Designing a nanobody against glutaredoxin

The target is glutaredoxin: MTTVTLYTTSTCPYCRNAKSLLANKGVEVQEFNIEFDSARRKEMMALSGRRSVPQIFIGDHHVGGFDDLALLDRQGGLMALLA

The starting nanobody, numbered sequentially along its chain, is: QVQLQESGGGLVQPGSSLRLSCAASGFTFSKYDMHWVRQAPGKGPEWVSSIDGKGREKNYATSVKGRFSISRDNPSKTLYLQMNSLRPEDSAVYYCAATLDEEYYSEGDDDYYRGQGTQVTVSS

The predicted pose of the binder on its target:
Amino acid sequence: MTTVTLYTTSTCPYCRNAKSLLANKGVEVQEFNIEFDSARRKEMMALSGRRSVPQIFIGDHHVGGFDDLALLDRQGGLMALLA
Amino acid sequence: QVQLQESGGGLVQPGSSLRLSCAASGFTFSKYDMHWVRQAPGKGPEWVSSIDGKGREKNYATSVKGRFSISRDNPSKTLYLQMNSLRPEDSAVYYCAATLDEEYYSEGDDDYYRGQGTQVTVSS
């Protein structure tokens, strides 16, 4: 079972969408809420090159944000990375 | 033209120390938070440490805290990582990365730069 990591804030709609999509697949996620955690925010930015949430990683693979996750899922690649 | 050039890597024995440097050019160094990220073969990137633009706030991954020390010298536009008590699991390519401080987001500067890396190998 591959670890899925998700960087979020509490008020982010796309973060809710990402969590819902992953939950529908039965996936446990490690969530880091960065709203008041400057170290985790810097970690996200350094690893992803992006400043926006959500950011999703499957194992060591950077998927991107919600749109990237949704596209990966539509193409059938999400379950392959989760295997 | 923006450049981040890492140096100071090498092959060392466990327990040794190394000091990595990252020379920055082509952008206003003090506007950027600086980071070290490492990547071992067959693995994704792992965040190691960060330091803010003024050099006041420093953060470390749990795996390196107490052994690694990050610093910067803004006049010379150089980022450093002092790595002590090196272990085989520290073996990786080490990259420096720059992320624009939120204070400057509206000024048209790029958000992110990353260097090409320097190899650190810890082996007997």
């Amino acid at each position: 079972m591959t670890t899925v990591t998700l960087y979020t804030t509490s008020t982010c709609p796309y973060c809710r969408n990402a969590k819902s999509l992953l939950a529908n697949k039965g996936v446990e996620v490690q969530e880091f809420n960065i709203e008041f955690d400057s170290a985790r925010r810097k970690e996200m930015m350094a690893l992803s090159g992006r400043r926006s949430v959500p950011q999703i990683f499957i194992g060591d693979h950077h998927v991107g944000g919600f749109d990237d996750l949704a596209l990966l899922d539509r193409q059938g690649g999400l379950m392959a990375l989760l295997a | 033209q923006v450049q981040l050039q890492e140096s100071g890597g090498g092959l060392v024995q466990p327990g040794s120390s190394l000091r990595l440097s990252c020379a920055a050019s082509g952008f206003t160094f003090s506007k950027y938070d600086m980071h070290w990220v490492r990547q071992a073969p067959g693995k994704g990137p792992e965040w190691v440490s960060s330091i803010d633009g003024k050099g006041r706030e420093k953060n470390y991954a749990t795996s390196v805290k107490g052994r690694f020390s990050i610093s910067r010298d803004n006049p010379s536009k150089t980022l450093y990582l002092q790595m002590n008590s090196l272990r085989p699991e520290d073996s990786a390519v080490y990259y420096c990365a720059a992320t624009l401080d939120e204070e400057y987001y509206s000024e048209g500067d790029d958000d992110y730069y990353r260097g090409q890396g320097t190899q650190v190998t810890v082996s007997s």

Every structure and outcome here is a computational prediction, and none has been confirmed by experiment.

Problem: Is D111Y, in the CDR3 loop, predicted to make this nanobody a weaker binder?

Solution: Yes, weaker. The swap trades a negative charge for an aromatic ring, but neither version can be placed reliably on the target, so contacts offer no explanation. The starting design remains the parent sequence, the best so far and the basis for the next step.

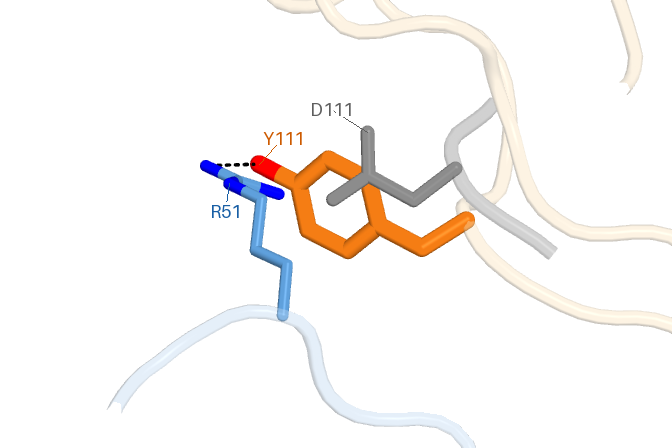
D111Y near target R51, with the old side chain in gray, the new one in orange and the target in blue. These views use one predicted model apiece and draw its polar contacts as dashes; the text counts only contacts that most of the models share.

Problem: Is H35E, in CDR1, predicted to improve on the parent sequence?

Solution: No, it is a setback. With glutamate in place of histidine, the nanobody still has no settled position, and the cause is unclear.

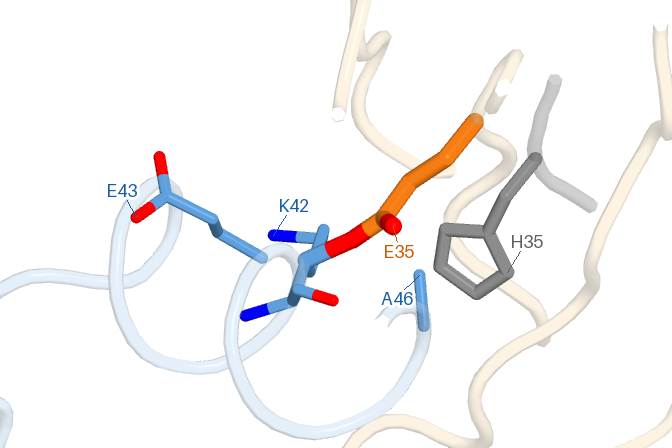
H35E with target K42, E43 and A46.

Problem: How does D33L, in CDR1, compare with the parent sequence in affinity?

Solution: It is predicted to outperform it by a wide margin. The nanobody now takes up a definite position, with L33 against target K42. Lysine has a long hydrocarbon stem beneath its charged tip, which probably suits leucine better than aspartate. D33L is carried forward.

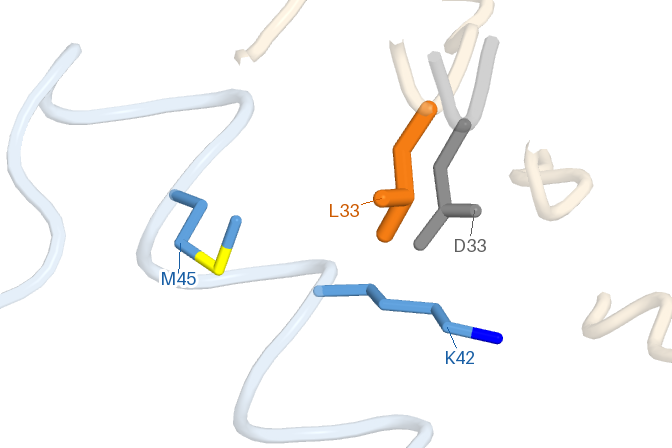
D33L with target K42 and M45.

Problem: With L33 in place, does D111Y make the nanobody stick better?

Solution: No, predicted binding stays roughly where it was. D111 forms a salt bridge with target R51, whereas tyrosine lies against target G49, R50 and R51 and hydrogen bonds to the R50 backbone. Meanwhile, binder L100 loses its backbone hydrogen bond to target R51, and binder Y112 loses its hold on target A46. Gains and losses seem to cancel, and D111 stays.

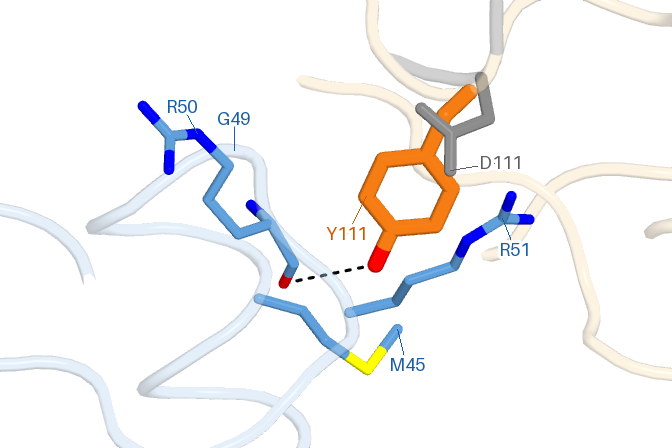
D111Y with target M45, G49, R50 and R51.

Problem: What happens to binding with S50G, in CDR2?

Solution: It is predicted to drop sharply. Serine rests against target K42, and with glycine the nanobody's placement becomes uncertain. Removing the side chain may leave a gap or loosen the backbone.

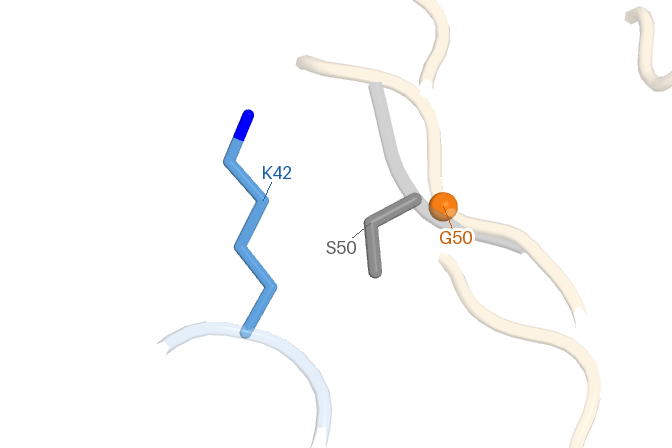
S50G with target K42.

Problem: Does H35A weaken binding?

Solution: Yes, the predicted loss is large. Histidine sits against A46 on a target helix, while the alanine variant has no reliable binding position. A methyl group is probably too short to fill the ring's space.

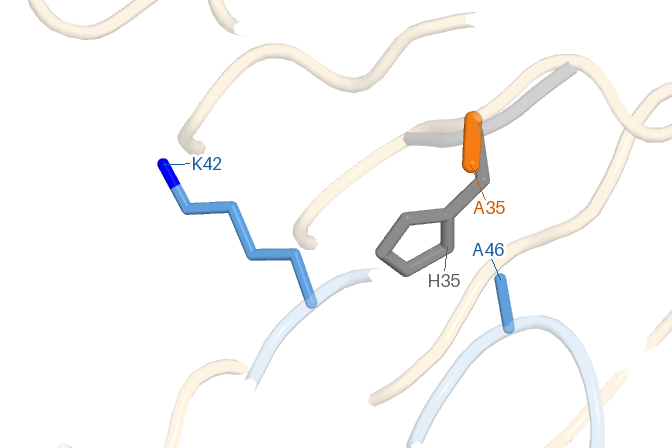
H35A laid onto the parent's pose, with target K42 and A46.

Problem: Is E57W, in CDR2, expected to improve on the parent sequence?

Solution: No, it does worse. Glutamate hydrogen bonds to target S38 and forms a salt bridge with target K42. Tryptophan only leans on that lysine, apparently a poor return for the lost polar contacts.

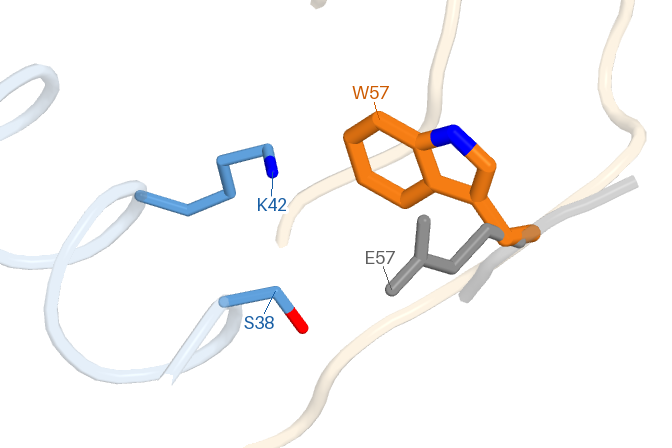
E57W with target S38 and K42.

Problem: How does the affinity of L33W compare with that of the parent sequence?

Solution: It is predicted to fall far short. Leucine fits against target K42, but tryptophan leaves no well-defined complex. Both are hydrophobic, so size or shape is the likely difficulty.

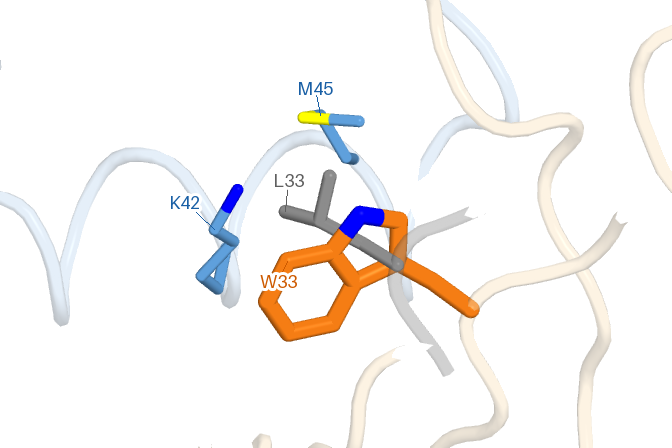
L33W with target K42 and M45.

Problem: Does S50Q help the nanobody stick?

Solution: No, it makes modelled binding much worse. The arrangement that holds serine against target K42 no longer forms reliably, perhaps because the longer glutamine has too little room.

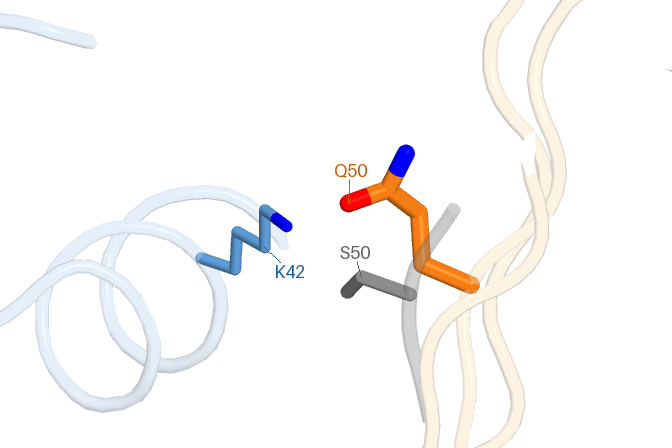
S50Q with target K42.

Problem: What happens to binding with N59S, in CDR2?

Solution: It is expected to stay about level. Serine gives up asparagine's contact with target A39 but keeps a hydrogen bond to target K42, suggesting that the A39 contact matters little. The parent sequence keeps N59.

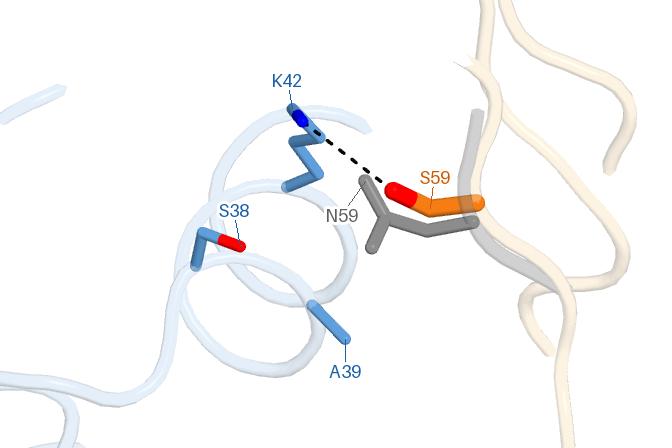
N59S with target S38, A39 and K42.

Problem: Does S50E make the nanobody a weaker binder?

Solution: Yes, far weaker in the prediction. Glutamate could in principle pair with target K42, which serine touches, yet no dependable complex emerges. Alongside glycine and glutamine, this points to a need for roughly serine's size.

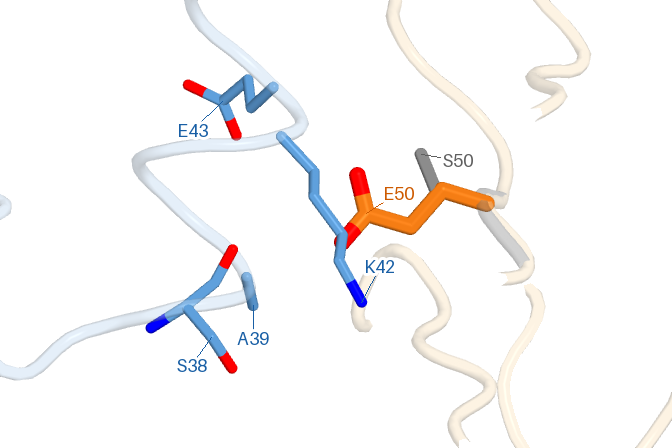
S50E laid onto the parent's pose, with target S38, A39, K42 and E43.

Problem: Is E102W, in CDR3, predicted to be an improvement?

Solution: No, it is a large setback. Glutamate only grazes target R51, while tryptophan presses against it. The added contact does not explain the loss, though giving up a negative charge near arginine may contribute.

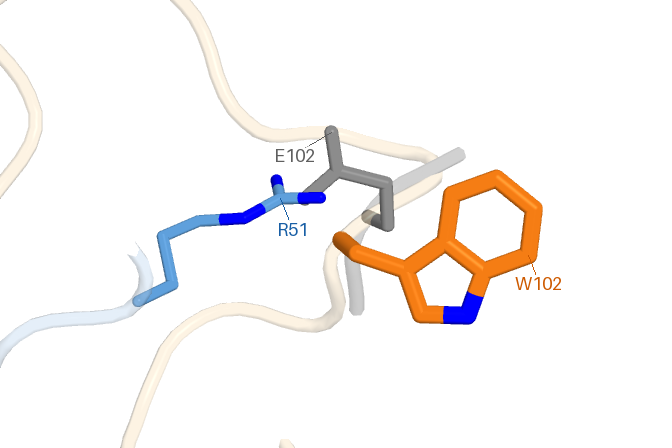
E102W with target R51.

Problem: How does H35W compare with the parent sequence?

Solution: Its predicted affinity falls far short. Histidine meets target A46, whereas tryptophan leaves the binding position unresolved. Since alanine also fares badly, the space may suit a medium-sized side chain.

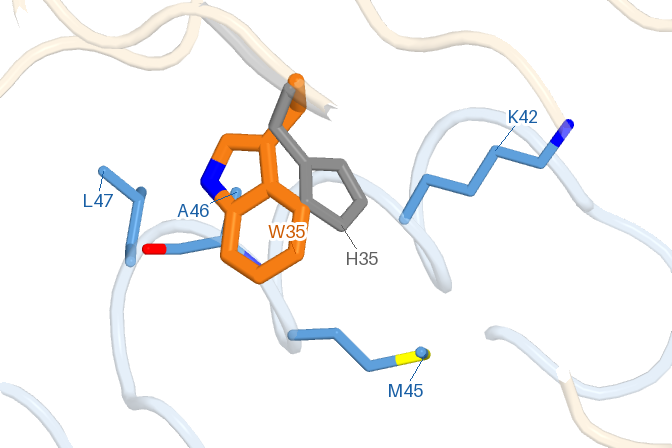
H35W laid onto the parent's pose, with target K42, M45, A46 and L47.

Problem: Does Y112Q, in CDR3, make the nanobody stick better?

Solution: No, computed binding gets worse. Tyrosine covers target A46 and G49 and hydrogen bonds to the A46 backbone. Glutamine still touches target G49 and bonds instead to the backbone of target M45, which apparently cannot make up for leaving A46.

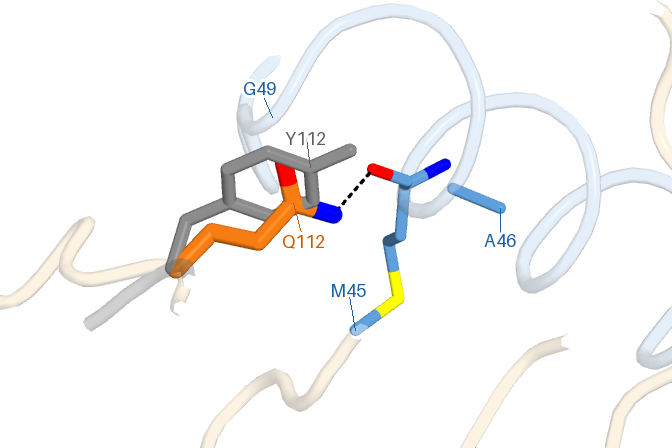
Y112Q with target M45, A46 and G49.

Problem: What happens to binding with Y112H?

Solution: It is predicted to go down. The smaller ring keeps the contact with target G49 but loses those with target A46, and binder L100's backbone hydrogen bond to target R51 also disappears. Both swaps here suggest that tyrosine's reach matters.

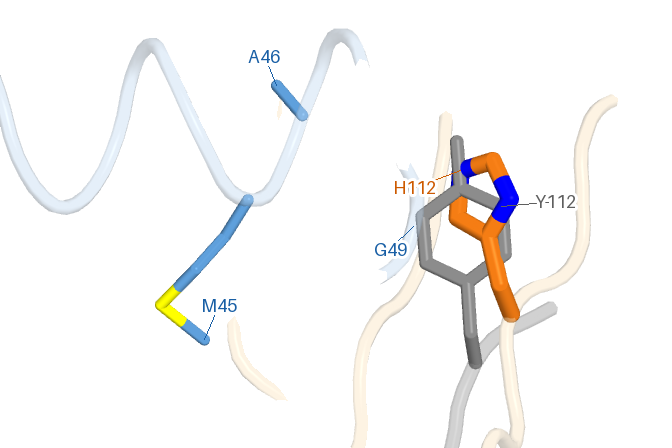
Y112H with target M45, A46 and G49.

Problem: Does E57D make the nanobody a weaker binder?

Solution: No, it is predicted to be a stronger one. Aspartate, one carbon shorter, keeps the salt bridge with target K42 and drops the hydrogen bond to target S38. The contacts alone do not explain the gain, but a less flexible acid may cost less to hold in place. E57D is carried forward.

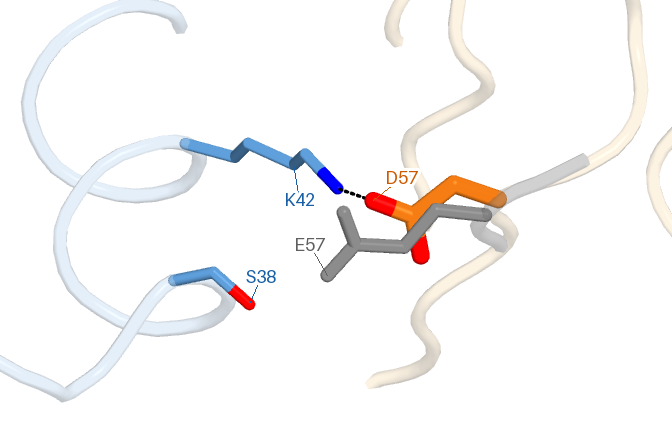
E57D with target S38 and K42.

Problem: Is T99W, in CDR3, expected to improve on the parent sequence?

Solution: No, it does far worse. Threonine nestles against target M45, and with tryptophan the nanobody finds no clear position. The bulky ring probably crowds this spot.

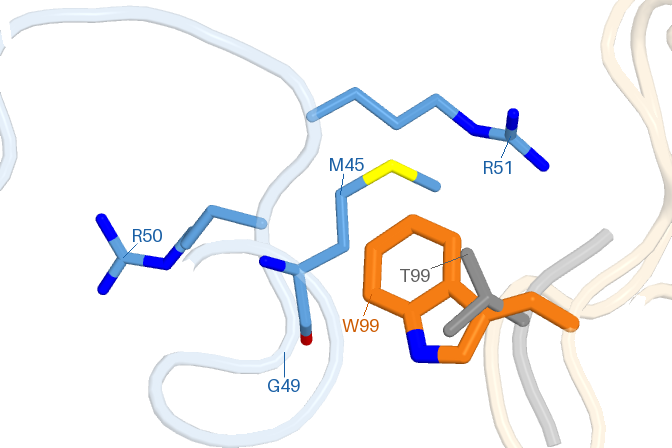
T99W with target M45, G49, R50 and R51.

Problem: How does K58I, in CDR2, compare with the parent sequence in affinity?

Solution: It is predicted to outperform it. Neither lysine nor isoleucine touches the target consistently, so contacts give no reason. The effect may be indirect, perhaps a steadying of the neighboring binder residues D57 and N59. K58I is kept.

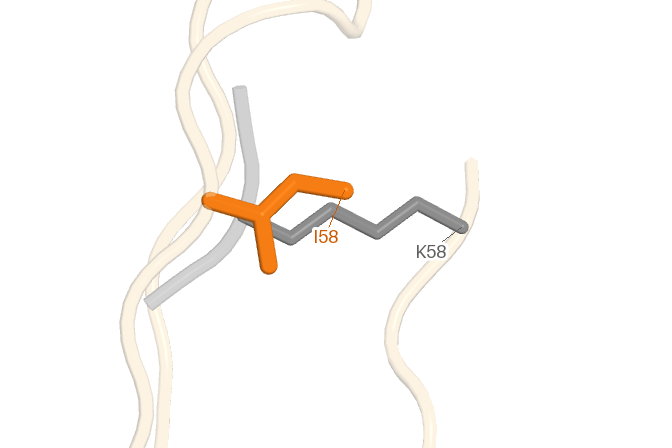
K58I, with no target residue close enough to draw.

The best design overall combines D33L, E57D and K58I: QVQLQESGGGLVQPGSSLRLSCAASGFTFSKYLMHWVRQAPGKGPEWVSSIDGKGRDINYATSVKGRFSISRDNPSKTLYLQMNSLRPEDSAVYYCAATLDEEYYSEGDDDYYRGQGTQVTVSS

It is predicted to bind far better than the starting nanobody, although its modelled interface carries only moderate confidence.

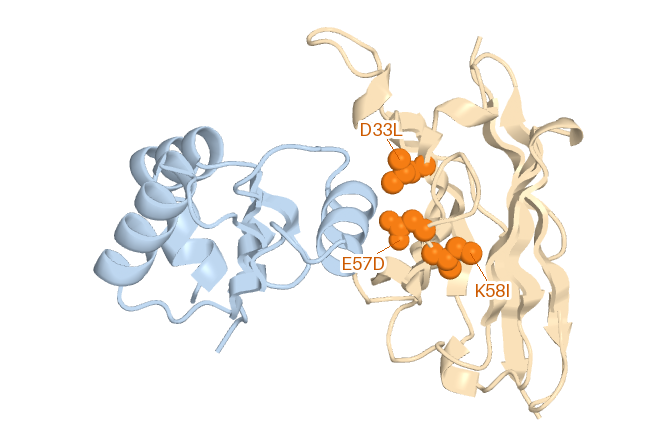
The final complex, with the target in pale blue, the binder in pale orange and the side chains changed by D33L, E57D and K58I as orange spheres.

The predictions favor a binder that grips the target's helix around K42 and A46 and its loop at R51. Around target K42, they prefer a medium-sized hydrophobic leucine at binder position 33, a small serine at 50 and an acid at 57, with aspartate ahead of glutamate. Either asparagine or serine can supply the hydrogen bond from 59, and isoleucine does better than lysine at 58.

Farther along, they favor binder H35 against target A46, a compact T99 against target M45, and Y112 reaching the backbone of target A46. In the final model, target R51 forms salt bridges with binder E102 and D111, hydrogen bonds to the binder's L100 backbone and touches its Y105. The binder's framework residues V37 and W47 also meet the helix, and its G44 backbone bonds to target D60, though no step tests these three.

The swaps to avoid, on these predictions, are tryptophan at binder positions 33, 35, 57, 99 or 102, shrinking or enlarging the side chains at 35 and 50, an acid at either of those two, and shortening Y112. This surface appears to reward a close fit and well-placed negative charges more than added bulk.